Designing a minibinder against thioredoxin

The target is thioredoxin: MRELTLYNEDNFREIERHEGVAVVRFSAPWCPPCQMSEDIFNHFAEQIESDIKVGKVNVDLAPVLTTKYEIWGMPSVLMFKDGQLVQRIPGVKSAGFYQQALLELKKGQ

The starting binder is: GRERRQRRALRKLIELIEERGLSAEDERALARVFVLGFMKPGGTREEAEALLEELSPEEQEVWREVIEEFYQ

Structure prediction before any mutation:
């Protein structure tokens, strides 16, 4: 079982300095689409390679990250490559959508 | 739609923070009220304006402009 790291302004540099792929979901406890889709994202996260960093951000606890990465809709999934944001996926998506987005990111190496 | 207004207001906030060289503390305070005022469902203009009380005078000037951007 993969445990998702909770990121905030204090530790997000781990993502921004990571050499490789990282996937981060922005959500809030007051967001019904976030509640409805949490299991979908967790399932996707369990199926991806262990060297990919996977984590989550609670926008209530990390407002500066939320504005820095221009999160205007939730949930949003961001994908990073070598510390740079390369994919922004707002809204509820299927696990297959996230898998395809990840494959596209890896091909663009 | 509401997401388009959130996007426009957020971009205005980012622009003003940069233009005015606001401190990290100012940026955090403004980011916090943005989440409270515009990302949570059910927010009203009156509720967004009430958040001015949590801000310094410099932050208030910025927040007023962001509110106008959202509700214009």
């Amino acid at each position: 079982m993969r445990e998702l790291t909770l990121y905030n302004e204090d530790n997000f540099r781990e993502i921004e300095r990571h050499e490789g792929v990282a996937v981060v979901r922005f959500s809030a406890p007051w967001c019904p689409p976030c509640q409805m889709s949490e299991d979908i994202f967790n399932h996707f996260a369990e199926q991806i390679e262990s060297d990919i960093k996977v984590g989550k951000v609670n926008v209530d606890l990390a407002p500066v990250l939320t504005t820095k990465y221009e999160i205007w809709g939730m949930p949003s999934v961001l994908m990073f490559k070598d510390g740079q944001l390369v994919q922004r996926i707002p809204g509820v998506k299927s696990a297959g959508f996230y898998q395809q987005a990840l494959l596209e990111l890896k091909k663009g190496q | 739609g509401r997401e388009r207004r959130q996007r426009r207001a957020l971009r205005k906030l980012i622009e003003l923070i940069e233009e005015r060289g606001l401190s990290a503390e100012d940026e955090r305070a403004l980011a916090r009220v943005f989440v409270l005022g515009f990302m949570k469902p059910g927010g009203t203009r009156e509720e967004a304006e009430a958040l001015l009380e949590e801000l310094s005078p410099e932050e208030q000037e910025v927040w007023r402009e962001v509110i106008e951007e959202f509700y214009q």

All structures here are computed rather than measured, as is every verdict on whether a replacement strengthens, weakens or maintains binding.

The first trial makes the binder replacements L36R, in helix 2, and K40M, in the following loop. Predicted binding is stronger. M40 keeps the lysine's contact with target W30 and also reaches target M74, while position 36 makes no lasting contact before or after. The binder shifts, bringing its Q6 and L10 against target W72. Added nonpolar contact may explain the gain, though neither replacement can be credited alone. Both enter the running best.

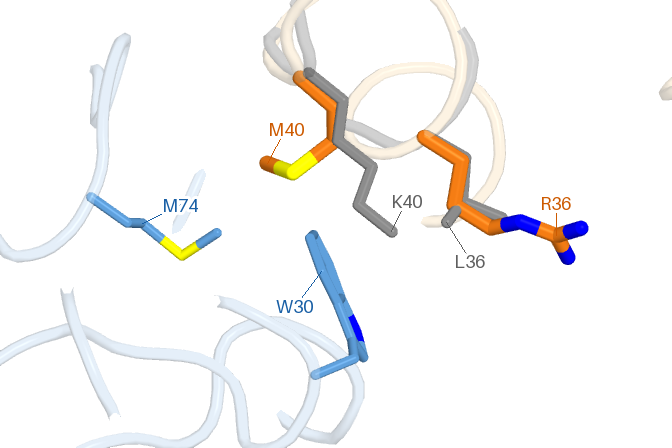
K40M and L36R with target W30 and M74, the old binder laid onto the new pose; old side chains are gray, new ones orange and target residues blue. Dashes in these pictures mark polar contacts in a single prediction; a bond that most other predictions lack is treated as absent in the text.

The second trial combines L10F in helix 1 with E27D, R32K and F34E in helix 2, and predicted affinity decreases sharply. No reliable binding pose emerges. In the running best, binder L10 and F34 both lie against target T67 and W72. Enlarging one and putting a charge on the other could disrupt this shared hydrophobic patch.

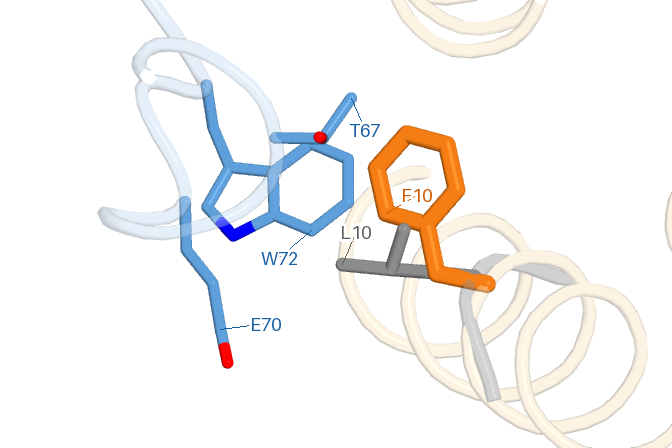
L10F, laid onto the earlier pose, with target T67, E70 and W72.

Next come R7F in helix 1 and M40K in the loop, a pair predicted to be harmful. Phenylalanine stays against target W72 but cannot form the arginine's salt bridge to target E70, which binder R11 takes over. K40 retains target W30 but loses M74, and binder F34 leaves target T67 and W72. The lost packing may outweigh the new contacts.

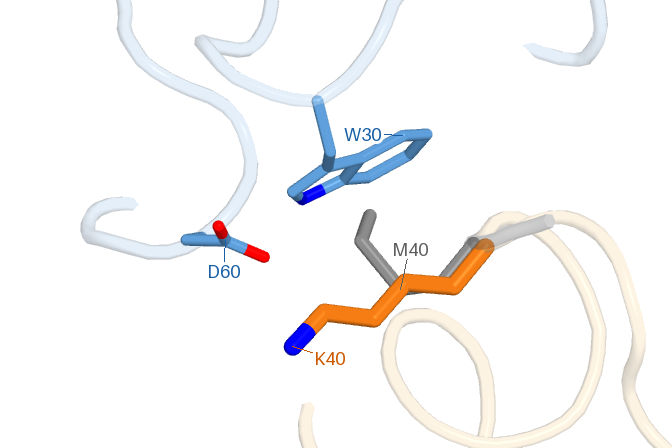
M40K with target W30 and D60, the old binder laid onto the new pose.

With R28V in helix 2 and Q60R in helix 4, the design scores far below the running best. V28 still touches target V64, but the salt bridge from R28 to target E9 is gone, as is the contact of binder F34 with target T67. Binder position 60 has no stable contact in either form, so the shorter, uncharged side chain at 28 is the likelier cause.

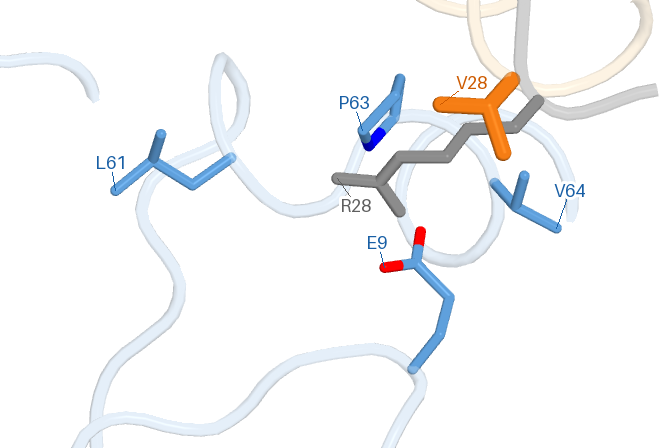
R28V with target E9, L61, P63 and V64.

The fifth trial makes Q6I, R7F and I14A in helix 1 and E47D in helix 3. The modelled interface improves. I6 and F7 lie against target W72, as their polar predecessors did, and hydrophobic side chains plausibly suit its broad indole ring better, even without the salt bridge from R7 to target E70. Binder E3 now reaches target W72 and G73, and binder A31 gains target T67. Positions 14 and 47 make no lasting contact. Since R7F also appears in a losing pair, its value may depend on its companions. All four replacements are carried forward.

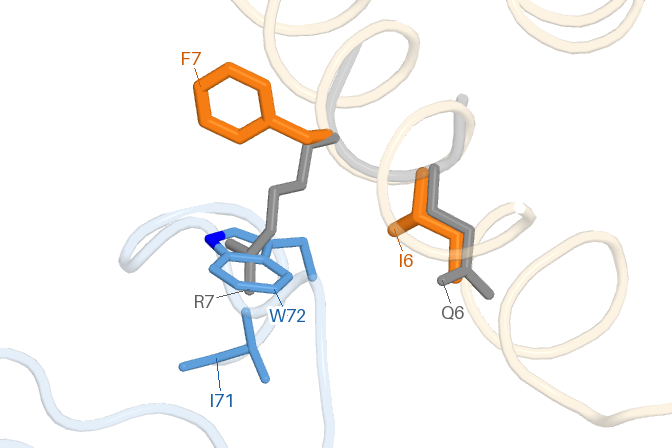
R7F and Q6I with target I71 and W72, the old binder laid onto the new pose.

E27K and V35L, both in helix 2, make predicted binding much weaker. The variant cannot be placed on the target with confidence. In the running best, E27 only grazes target V64, whereas V35 sits among target V59, P63 and T66. Leucine may be too long for that space, although the charge reversal at 27 could also be responsible.

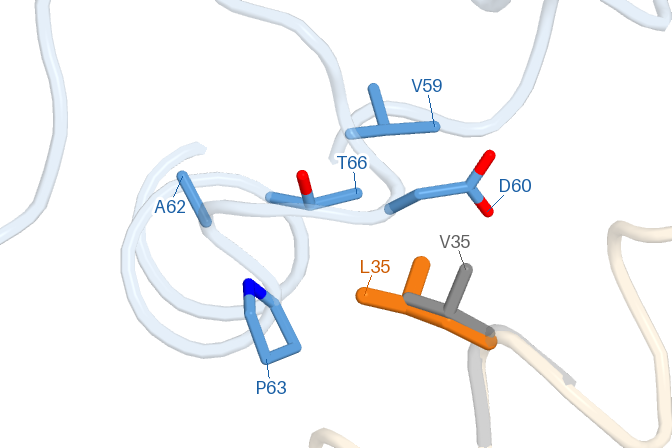
V35L, laid onto the earlier pose, with target V59, D60, A62, P63 and T66.

The seventh trial pairs I6M with V35R and is predicted to be very harmful, leaving no dependable pose. Methionine preserves the nonpolar character of the side chain facing target W72. Arginine is the more drastic change, placing a long, charged group where a compact valine meets target V59, P63 and T66, and it probably fits poorly.

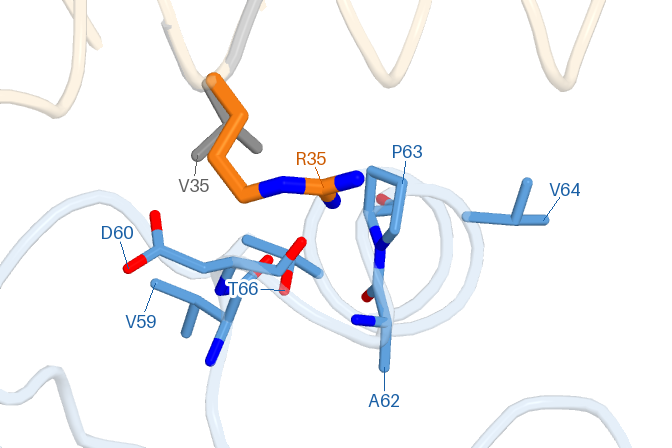
V35R, laid onto the earlier pose, with target residues including V59, P63 and T66.

When helix 2 receives A31H and R32Q, the modelled interface deteriorates severely, and the binder's position becomes uncertain. The methyl group of A31 nestles against target P63, V64 and T67, while R32 only brushes P63. An imidazole ring in place of that methyl could hold the binder and target helices apart.

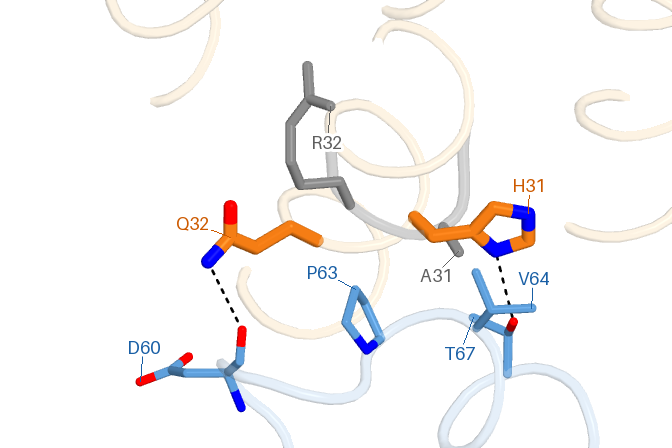
A31H and R32Q with target D60, P63, V64 and T67.

The ninth trial introduces I6W, A31V, R32V and P41M, and it scores far below the running best. No convincing pose is found. The replacements affect several patches at once: I6 faces target W72, A31 the target helix around P63, and loop residue P41 target W30. Crowding at 6 or 31 and the loss of proline's rigidity are all possible causes.

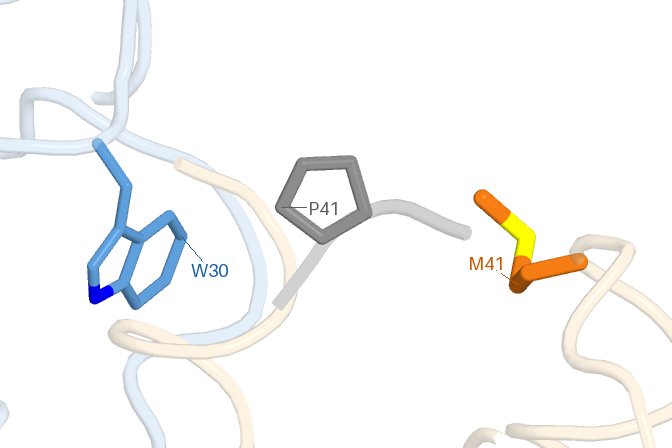
P41M, laid onto the earlier pose, with target W30.

F7W in helix 1 and R28F in helix 2 follow, and predicted affinity decreases. W7 remains against target W72, and F28 adds target P63 to the arginine's contact with V64. Binder E27 and R32 also gain contacts on that target helix, while binder E3 loses target G73. The aromatic rings are evidently accommodated, and the contacts do not clearly explain the decline.

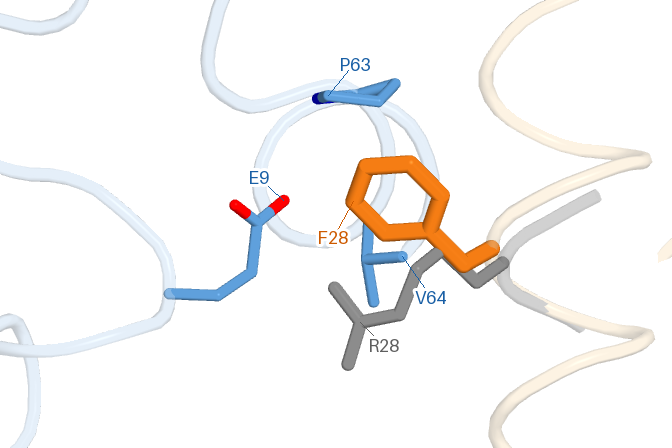
R28F with target E9, P63 and V64.

The eleventh trial combines F7Y, R11A, A31L and M40L. Predicted binding is much weaker. Y7 forms hydrogen bonds to target E70 and W72, L31 touches the same residues as the alanine, and L40 stays on target W30. However, the binder shifts, its L10 loses target T67 and E70, and A11 lacks the arginine's light contact with E70. The bulkier L31 may push the binder out of place, at a cost the new hydrogen bonds do not repay.

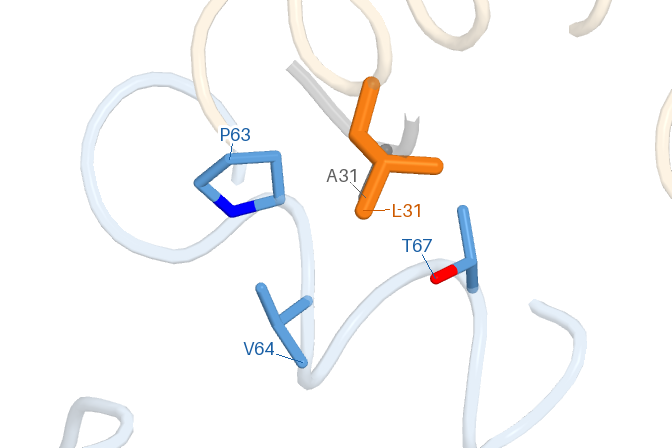
A31L with target P63, V64 and T67.

E3D, near the start of helix 1, together with E27K is predicted to be strongly harmful. The variant has no well-defined pose. Aspartate keeps the charge of E3 but is a methylene shorter, so it may fail to reach target W72 and G73. E27K, also present in the sixth trial, is an equally plausible cause.

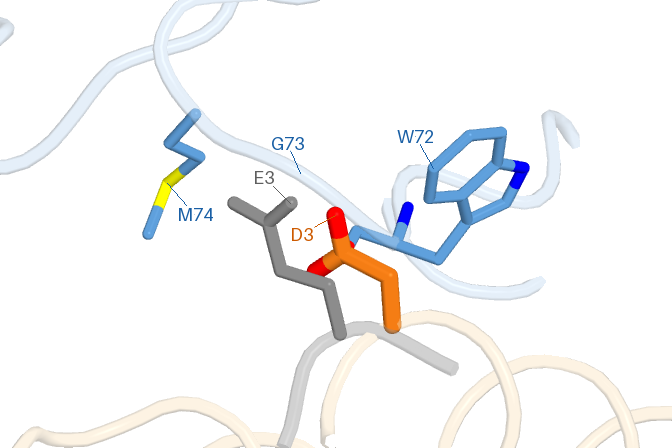
E3D with target W72, G73 and M74.

With E3L and R32I, predicted affinity decreases steeply and no trustworthy pose remains. Both replacements exchange a charged side chain for a branched hydrophobic one, at position 3 beside target W72 and G73 and at position 32 near target P63. Adding hydrophobicity near the interface is apparently not enough, and these sites may prefer flexible polar groups.

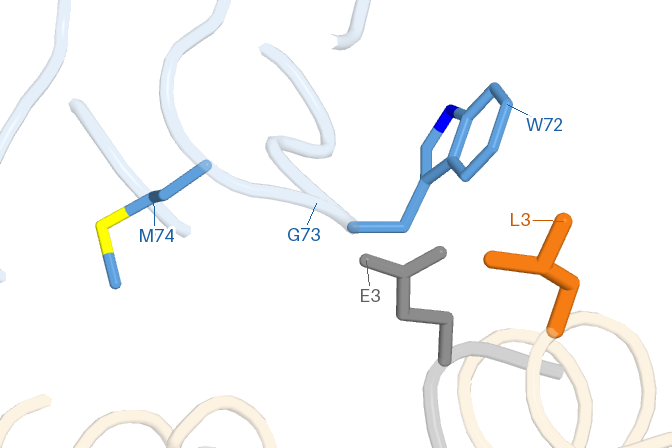
E3L with target W72, G73 and M74.

The fourteenth trial makes K12R in helix 1 and E27Q in helix 2, and the design scores far below the running best. Position 12 has no stable target contact in either form, and Q27 skims target V64 just as E27 does. The contacts do not explain so large a loss.

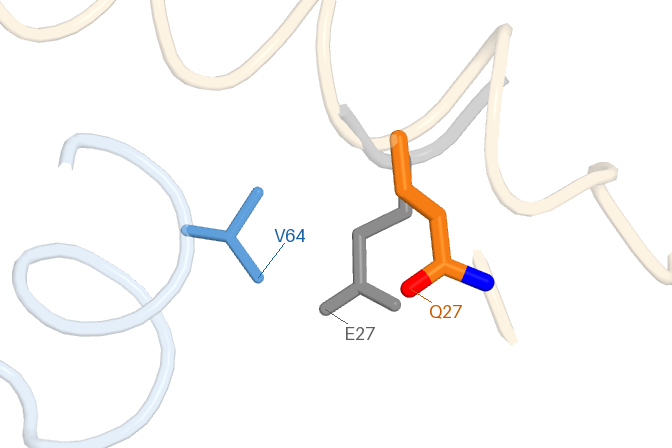
E27Q with target V64.

After A31G and M40I, the modelled interface deteriorates greatly, with no reliable pose. Glycine removes the methyl group that meets target P63, V64 and T67, and it tends to destabilize helices, so a smaller residue may suit position 31 no better than a larger one. The branched isoleucine could also sit less well than methionine against target W30.

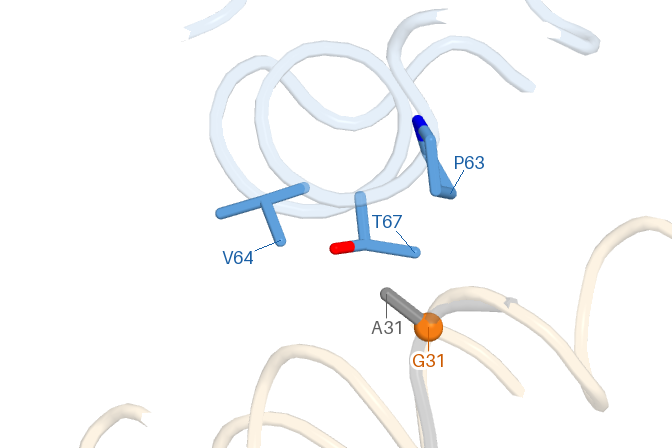
A31G, laid onto the earlier pose, with target P63, V64 and T67.

The sixteenth trial pairs L13E in helix 1 with A31M, and predicted binding is far weaker. The binder's placement is unresolved. Its L13 and A31 both touch target T67 in the running best, so the pair probably disturbs one patch from two sides, with a carboxylate that is costly to bury and a methionine that needs more room.

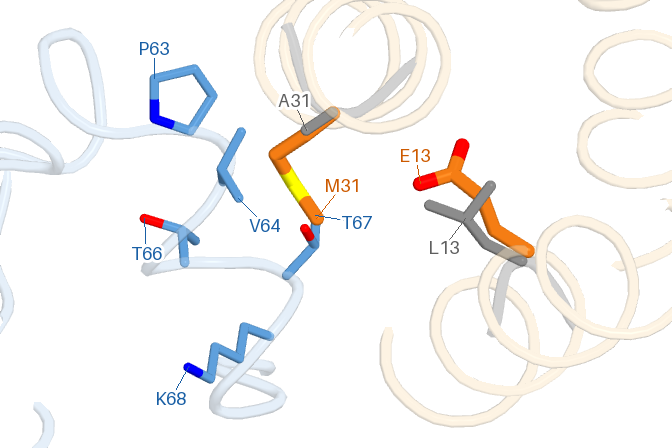
A31M and L13E, laid onto the earlier pose, with target P63, V64, T66, T67 and K68.

G37S in helix 2 is then combined with M40K in the loop, and predicted affinity increases. S37, like the glycine, makes no lasting target contact, and K40 lies against target W30 as the methionine did. Binder M39 exchanges target M74 for W30. Serine may restrain the backbone leading into the loop, but its effect is not isolated, and lysine at 40 has now appeared in both a losing and a winning pair. Both replacements join the running best.

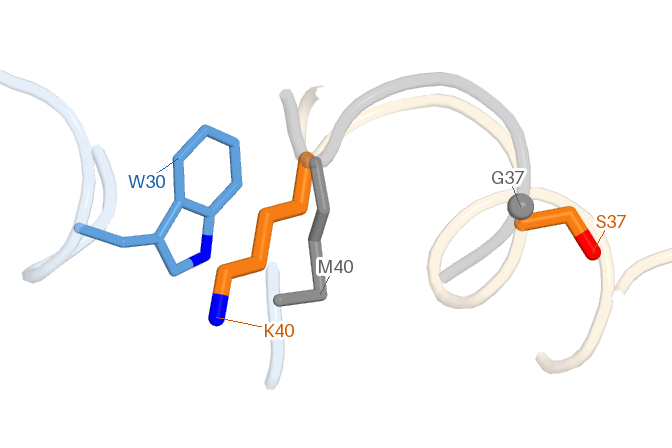
M40K and G37S with target W30.

The eighteenth trial, L13A with A31F, is predicted to be very harmful and yields no credible pose. Alanine at 13 removes most of the side chain that reaches target T67, while phenylalanine at 31 directs a large ring toward target P63, V64 and T67. Space freed at one position does not seem to make room for bulk at the other.

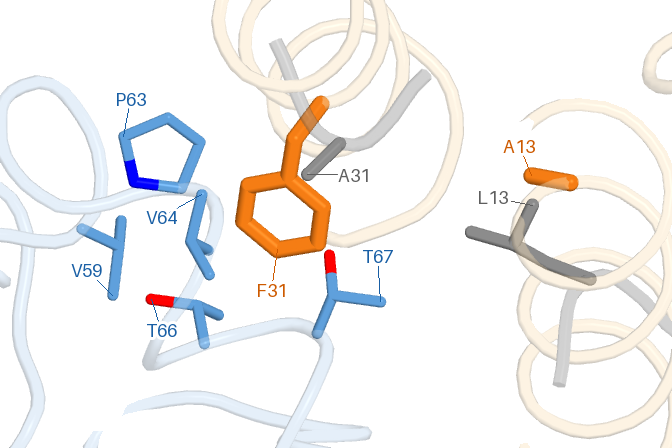
A31F and L13A with target V59, P63, V64, T66 and T67.

With R11K in helix 1 and M39A in the loop, the design scores far below the running best and cannot be positioned reliably. R11 lies against target E70 and forms a salt bridge with it, and M39 spans target W30, T66 and I71. Lysine keeps the charge, but alanine cannot cover that surface, which makes M39A the likelier cause.

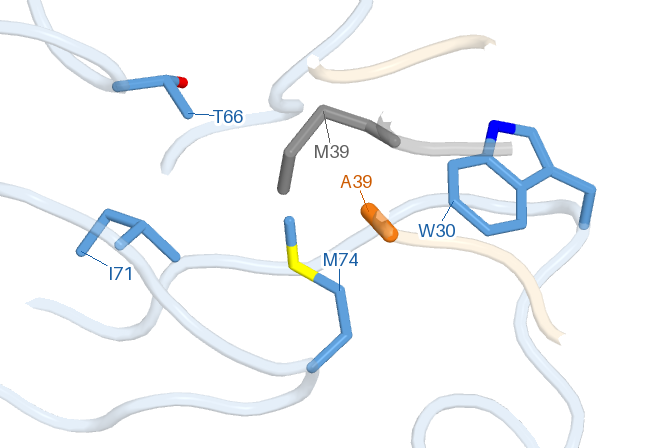
M39A, laid onto the earlier pose, with target W30, T66, I71 and M74.

The best design overall comes from the seventeenth trial, with a confidently modelled interface and predicted binding far stronger than at the start. It carries Q6I, R7F, I14A, L36R, G37S and E47D, with position 40 back to lysine.

Its sequence is: GRERRIFRALRKLAELIEERGLSAEDERALARVFVRSFMKPGGTREDAEALLEELSPEEQEVWREVIEEFYQ

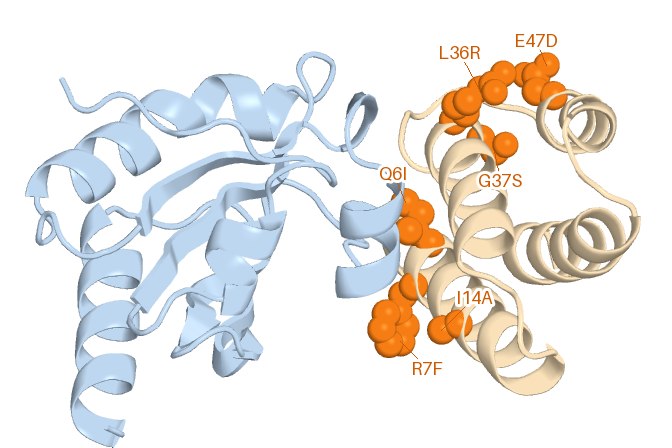
The final complex, with the target pale blue, the binder pale orange and side chains that differ from the start as orange spheres.

The predictions favor a binder that covers three neighboring parts of this thioredoxin. Around target W72 they favor hydrophobic side chains at binder positions 6, 7 and 10, here isoleucine, phenylalanine and leucine, flanked by E3 reaching target G73 and R11 pairing with target E70. Along the target helix from P63 to T67 they favor a close fit, with alanine at 31 and valine at 35, supported by nonpolar L13 and F34 and the long side chain of R28. At target W30 they favor a binder loop containing M39 and P41, with lysine or methionine at 40 according to context.

The predictions argue most consistently against changing the size of binder A31. They also disfavor enlarging V35, shortening M39, putting charge at 13 or 34, and replacing the binder's charged E3, E27, R28 or R32, even where contact is slight. Because every trial changes several residues, these preferences are inferences from combinations, firmest where different replacements at one position point the same way.